Nanobody mutants against tRNA(adenine(34)) deaminase

Target, tRNA(adenine(34)) deaminase: MDKFMQAAIDQARQGLAAGGIPIGSVLVKDGQIVGVGHNRRVQDGDPITHAEIDCLRRAGRIGSYRGTTLYSTLMPCYLCAGAVVQFGIKRVLAGESQTFSGAREFMEHHGVEVIDLNLSECQTMMREFIAQKPELWYEDIGQL

Starting nanobody, numbered sequentially along the chain: EVQLVESGGGLVQAGGSLRLSCVASGIITDRSILAWYRQPPGNERDWVATIDGSSTYYADSVKGRFTVSRDNAKNTLYLQMNSLEPEDTATYYCWDLLRTIWGQGTLVTVSS

In silico complex, binder last:
């Protein structure tokens, strides 16, 4: 297991334990985690704070996002992919894309290296959540 | 290089209690995100509990029975395990999220 992806999974589990959608992210610069986050739709009543957005917020003003790598337990959606492209994050690792295909092609078209790790732990965590709370998931991806 | 060393594992009867310790060779602060995982024999590693600042989080299977805590002055993470059952048998690992390091593990065996 990639150690930074393990840290993103921990964020997803923390979010799930607090009643939210189990998606986590970390931002890495120079081999160090500089931001962590998880989906906060439920916990904070905040529909746009996806894991990646929370991660960037908690990283704070680090100057430049160039040379960073974003790890997310799920392939980023278009909202989060927009932040990736806007801030010049050139490398993204996704834990899985089987439960949600996200905006991989959009990021790749803008020069982002996207790597899908296809991790069964990430897939299982999302599938179990969607089975129990399908309407919450569809709300989060704009498909109610 | 920071290392994590678990201790306190052993054999305990069902219904009993055990306290695990994880000592870090580096500084632990309120900004640290520390967790316990366990690996039952022949199975995948499972998340148990996380402490992040003053907040604690638990897997459903241990909620109400296990308590995670830390003592930053001693660079130590704890797991208090009460009402132990045979299904709690596993090697328990500590994890420092920000440093991305694992401990070596301590074996807990719960007998009937």
């Amino acid at each position: 297991m990639d150690k930074f992806m393990q840290a993103a999974i921990d964020q997803a589990r923390q979010g799930l334990a607090a009643g939210g959608i189990p998606i986590g992210s970390v931002l890495v610069k120079d081999g160090q985690i500089v931001g962590v986050g998880h989906n906060r739709r439920v916990q904070d009543g905040d529909p746009i704070t996806h894991a990646e957005i929370d991660c960037l917020r908690r990283a704070g003003r680090i100057g430049s996002y160039r040379g960073t790598t974003l790890y997310s337990t799920l392939m980023p959606c278009y909202l989060c992919a927009g932040a990736v492209v806007q801030f010049g994050i050139k490398r993204v690792l996704a834990g899985e894309s089987q439960t949600f295909s996200g905006a991989r092609e959009f990021m790749e078209h803008h020069g982002v290296e996207v790597i899908d790790l296809n991790l069964s732990e990430c897939q299982t965590m999302m599938r179990e959540f969607i089975a129990q709370k399908p309407e919450l998931w569809y709300e989060d991806i704009g498909q109610l | 290089e920071v290392q994590l060393v678990e201790s306190g594992g052993g054999l305990v009867q069902a219904g009993g209690s055990l306290r695990l310790s994880c000592v870090a060779s580096g500084i632990i602060t309120d900004r640290s995100i520390l967790a316990w995982y366990r690996q039952p024999p022949g199975n995948e590693r499972d998340w148990v509990a996380t402490i992040d600042g003053s907040s604690t989080y638990y897997a459903d299977s241990v909620k109400g029975r296990f308590t995670v805590s830390r003592d930053n002055a001693k660079n130590t993470l704890y797991l208090q395990m009460n009402s132990l059952e045979p299904e709690d048998t596993a090697t328990y690992y500590c994890w420092d999220l920000l440093r991305t390091i694992w401990g070596q593990g301590t074996l807990v065996t719960v007998s009937s």

Every structure and outcome here is a computed prediction, with no binding measurement behind it.

The first mutant, W95S in CDR3 of the binder, is predicted to be severely damaging. In the parent sequence, W95 rests against target Q6 and hydrogen bonds to target D10. With serine, no reliable binding pose emerges, probably because so short a side chain supplies neither the indole's broad surface nor its reach.

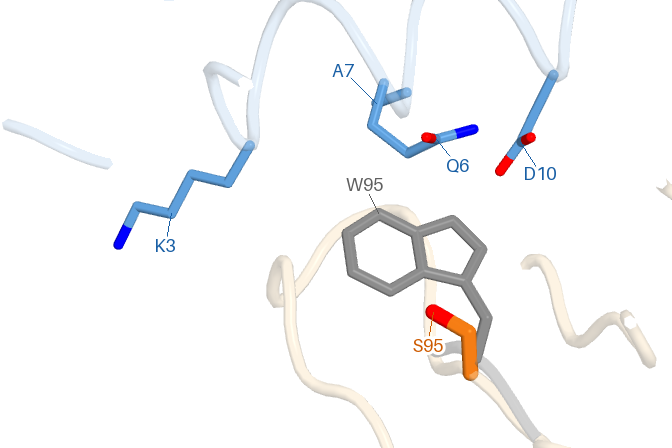
W95S overlaid on the parent pose near target Q6 and D10, with the old side chain gray, the new one orange and target residues blue. Dashes in these pictures mark polar contacts in a single prediction; the text follows the consensus of the predictions, so the two can differ.

Y58G/L98F/T100I is also predicted to be strongly damaging. In CDR3, F98 keeps the leucine's contact with target I33 and adds V36, while I100 adds target I33 to K3 and F4. Binder position 58, in CDR2, only grazes target A17 either way. Despite the local gains, binder W95 and W102 both lose their packing against target Q6, which may be the greater cost.

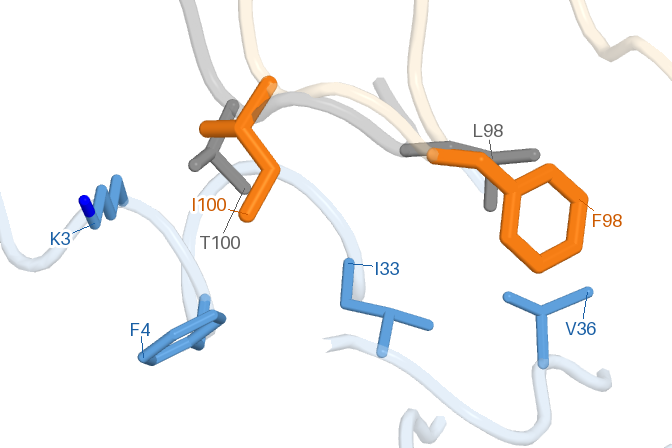
T100I and L98F with target K3, F4, I33 and V36.

For Y58H/L97G/L98W, the prediction is heavy damage. The binder shifts: G97 trades the leucine's packing against target A7 and D10 for a backbone hydrogen bond to Q11, W98 lies against target V34, G35, V36 and R58, and H58 has no lasting contact. Binder R31 and I33 pick up target R58, and binder W47 exchanges target R13 for A18. Binder Y37 loses its hold on target D10, and the new contacts apparently do not make up for those surrendered along that helix.

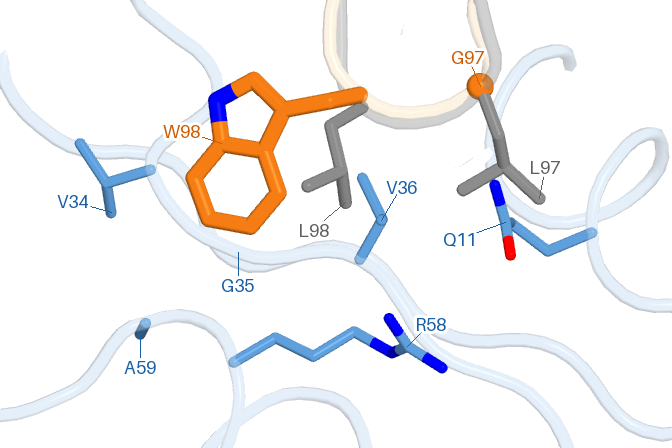
L98W and L97G near target Q11, V34, G35, V36 and R58, with the old binder overlaid on the new pose.

L97G alone is predicted to be very damaging. Without the leucine against target A7 and D10, the binder cannot be placed with confidence. Glycine removes nonpolar bulk and may also loosen CDR3.

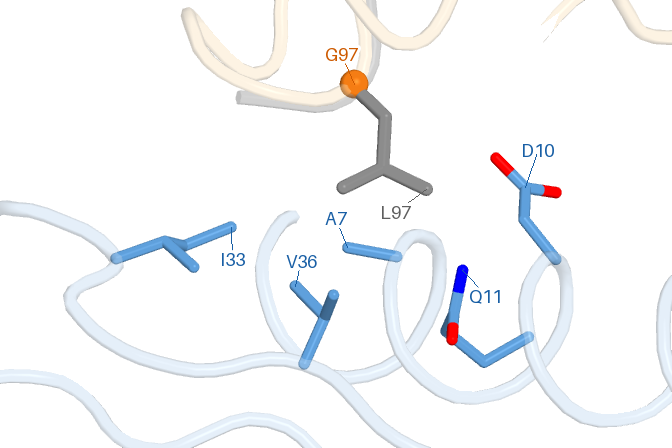
L97G overlaid on the parent pose near target A7, D10 and Q11.

Y58F/L98H/T100I is predicted to be severely damaging. It alters the binder's glancing contact with target A17 and its packing against target I33, K3 and F4. No dependable pose results, so the contacts cannot say which mutation is responsible.

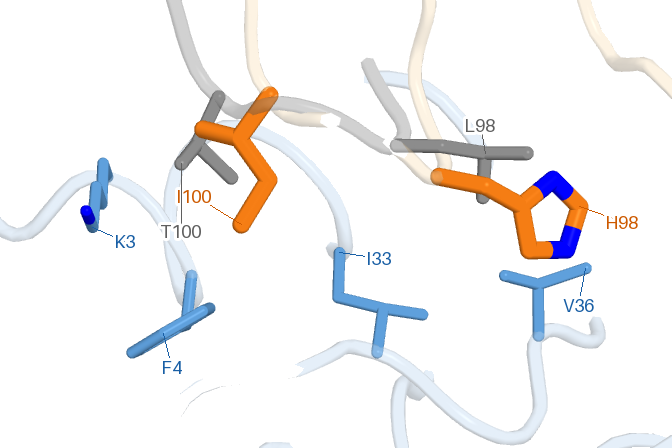
T100I and L98H with target K3, F4, I33 and V36.

Changing CDR3 to L97I/L98F/T100A is likewise predicted to do major damage. The parent residues cover target A7, D10, I33, K3 and F4, whereas the mutant has no convincing pose. All the replacements are hydrophobic, which suggests that shape matters here as well as nonpolar character.

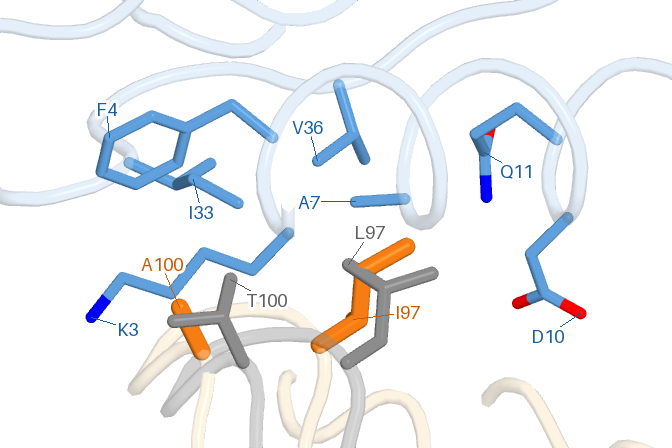
L97I and T100A with target K3, F4, A7 and D10.

T50R, in CDR2, is predicted to be strongly damaging. The threonine only brushes target Q14, yet arginine leaves the binder without a reliable placement. A long, charged side chain may have no room so close to the target helix.

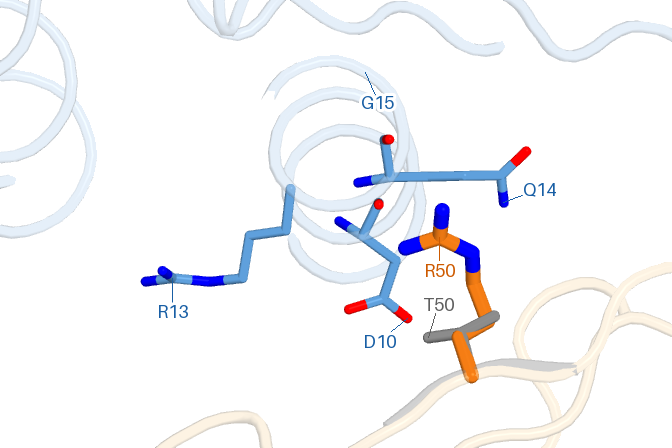
T50R overlaid on the parent pose near target D10, R13 and Q14.

The mutant D52E/Y57P/W95L is predicted to be highly damaging. In the parent sequence, D52 hydrogen bonds to target Q14 and forms a salt bridge with target R58, Y57 covers target Q14, A17 and A18, and W95 meets target Q6 and D10. The mutant's pose is uncertain. Losing two aromatic side chains is a plausible cause, though their effects are not separated from that of D52E.

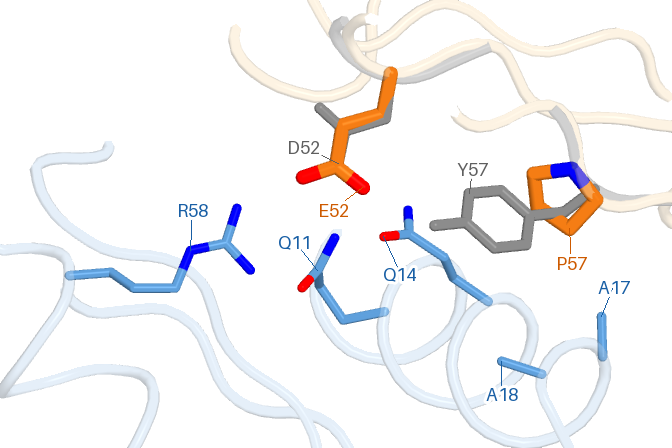
D52E and Y57P overlaid on the parent pose near target Q14, A17, A18 and R58.

Severe damage is also predicted for D52E/L97I/T100G, which yields no trustworthy pose. The charge facing target R58 is retained, but the side chain against target A7 and D10 changes its branching, and the one against target K3 and F4 disappears. Their individual costs are unresolved.

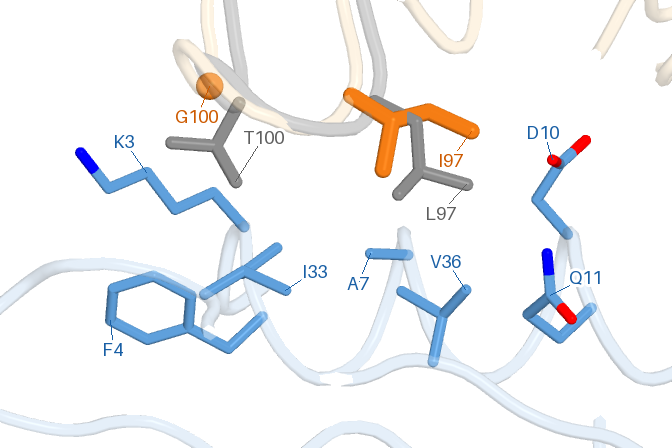
L97I and T100G with target K3, F4, A7 and D10.

T100A by itself is predicted to be damaging, though less so than the preceding mutants. Alanine still meets target K3 but no longer reaches F4, and binder L98 loses target I33. Threonine's extra bulk seems to serve both its own contact and the seating of the nearby loop.

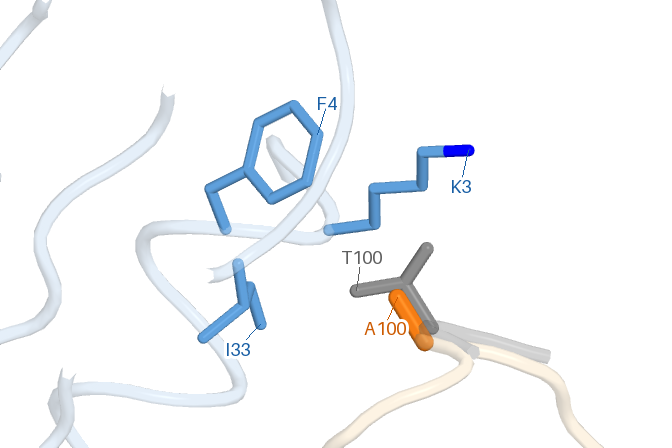
T100A with target K3, F4 and I33.

The binder mutations I33L/L97V/L98K are predicted to be very damaging. In CDR1, L33 stays at the fringe of target Q11, Q14 and V36, and in CDR3, V97 retains target A7 and D10. The visible change is that K98 only skims target I33, where leucine sits snugly. A charge probably suits this nonpolar patch poorly, although lysine is not tested alone.

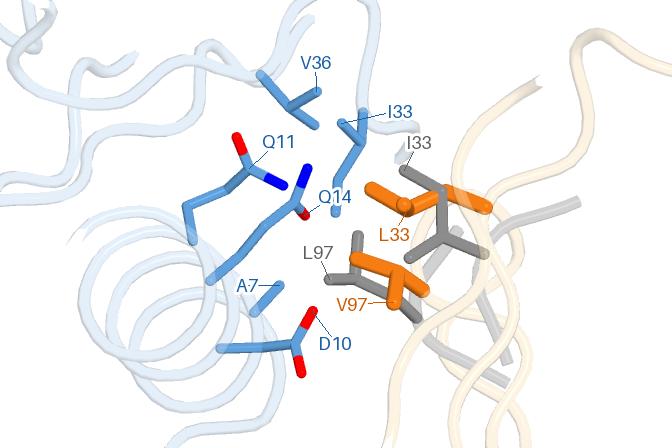
Binder L97V and I33L with target A7, D10, Q11, Q14, I33 and V36.

L98Y is predicted to be advantageous. Tyrosine keeps the contact with target I33 and extends to V36, so its ring plausibly covers more of the hydrophobic strand surface. Phenylalanine reaches the same pair in Y58G/L98F/T100I, but here the packing against target Q6 is not lost. L98Y is carried forward into the parent sequence.

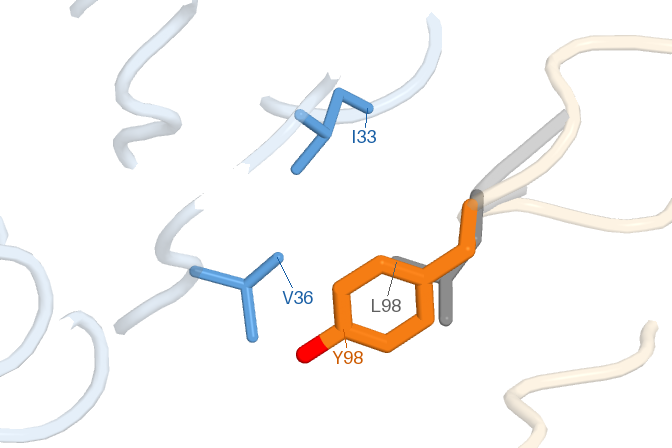
L98Y with target I33 and V36.

T29N, in CDR1, is predicted to be tolerated, with essentially no change. Neither threonine nor asparagine makes a persistent contact with the target, which fits a neutral result. The parent sequence keeps T29.

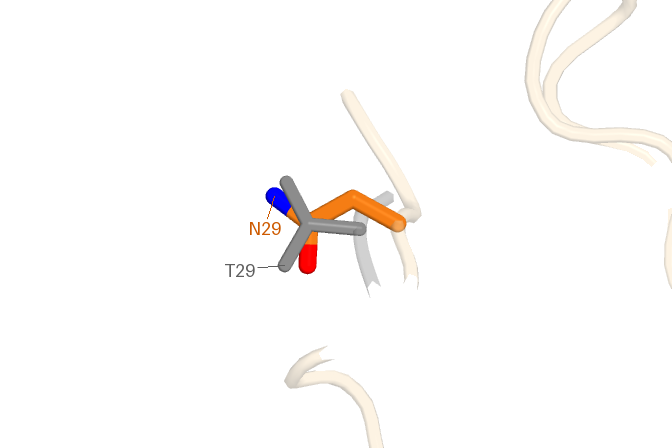
T29N, with no target residue near enough to be drawn.

For D52H, the predicted effect is severely damaging. Aspartate's hydrogen bond to target Q14 and salt bridge with target R58 give way to a complex with no reliable pose. Histidine can form hydrogen bonds, but lacks the negative charge that arginine probably calls for.

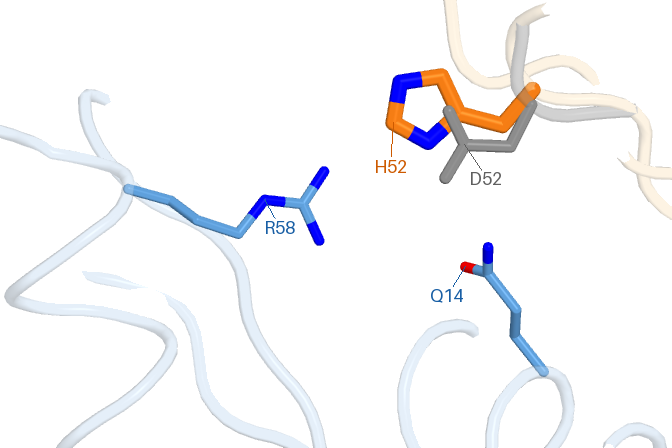
D52H overlaid on the parent pose near target Q14 and R58.

D52Y is predicted to be strongly damaging as well, again leaving the binder's placement uncertain. A bulky, neutral ring cannot reproduce the salt bridge with target R58 and may crowd target Q14. Together with D52H, this points to a need for an acidic residue.

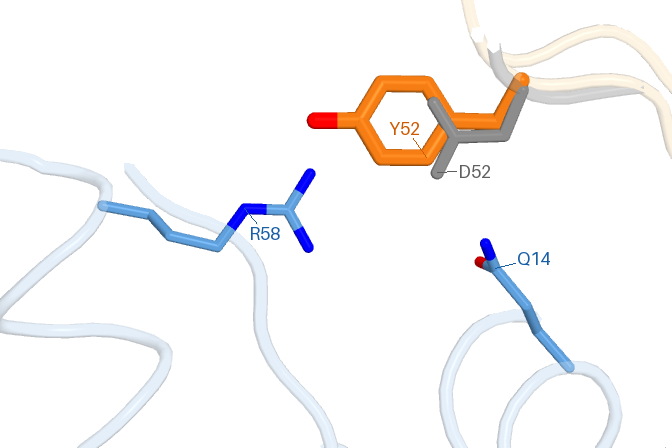
D52Y overlaid on the parent pose near target Q14 and R58.

T50A is predicted to be highly advantageous. In the current parent sequence T50 has no stable target contact, and alanine only brushes target Q14. Binder Y37 even loses its packing against target D10, and binder W95 its hydrogen bond to that residue, so the contacts do not explain the gain. Given the result for arginine, a smaller side chain may simply fit more easily. T50A joins L98Y in the parent sequence.

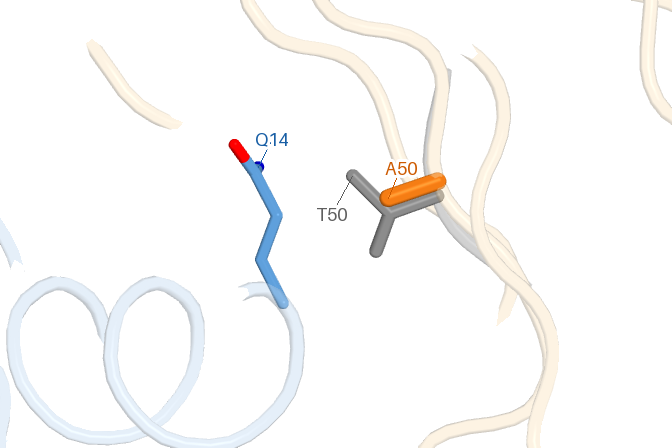
T50A with target Q14.

A50G/D52E/Y58H is predicted to be advantageous. G50 gives up the faint contact with target Q14. E52 keeps the salt bridge with target R58 and hydrogen bonds to Q14, which D52 only leans against in this parent. Binder H58, like the tyrosine, just grazes target A17, while binder W95 gains packing against target D10. Glutamate's longer reach may help, but no mutation is isolated, and D52E also appears in damaging combinations. All three mutations are kept.

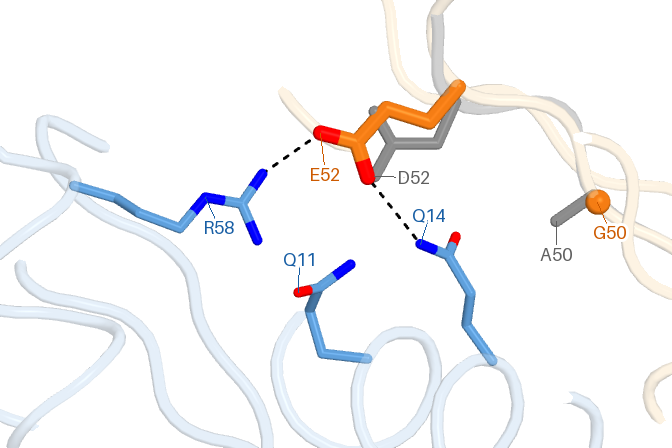
D52E and A50G with target Q11, Q14 and R58.

The best design overall is T50G/D52E/Y58H/L98Y relative to the start, a combination predicted to be strongly advantageous, with a confidently modelled interface.

Final sequence: EVQLVESGGGLVQAGGSLRLSCVASGIITDRSILAWYRQPPGNERDWVAGIEGSSTYHADSVKGRFTVSRDNAKNTLYLQMNSLEPEDTATYYCWDLYRTIWGQGTLVTVSS

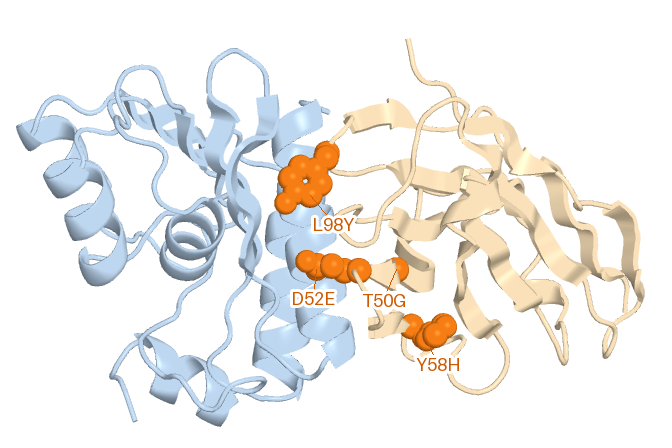
The whole final complex, with the target pale blue, the binder pale orange and side chains that differ from the start as orange spheres.

The predictions favor a binder that lines the target's helical face from K3 to A18 with mostly aromatic and nonpolar side chains. In CDR3, W95 and L97 together cover target Q6, A7, D10 and Q11, and T100 meets target K3 and F4. In the framework, Y37 hydrogen bonds to target Q6 and D10, W102 rests against Q6, W47 spans target R13, Q14 and A17, and K63 hydrogen bonds to the A17 backbone, though none of these framework positions is tested by mutation. Binder Y57 adds a ring against target Q14 and A18.

Around that core, the predictions favor tyrosine at binder position 98 over target I33 and V36, an acidic residue at binder position 52 facing target R58 and Q14, and a very small residue at binder position 50: alanine, or glycine alongside E52 and H58. They disfavor cutting back W95, L97 or T100, replacing the acid at 52 with a ring, and placing arginine at 50. Extra contacts on the target strand do not appear to pay when they come at the expense of those with target Q6 and D10.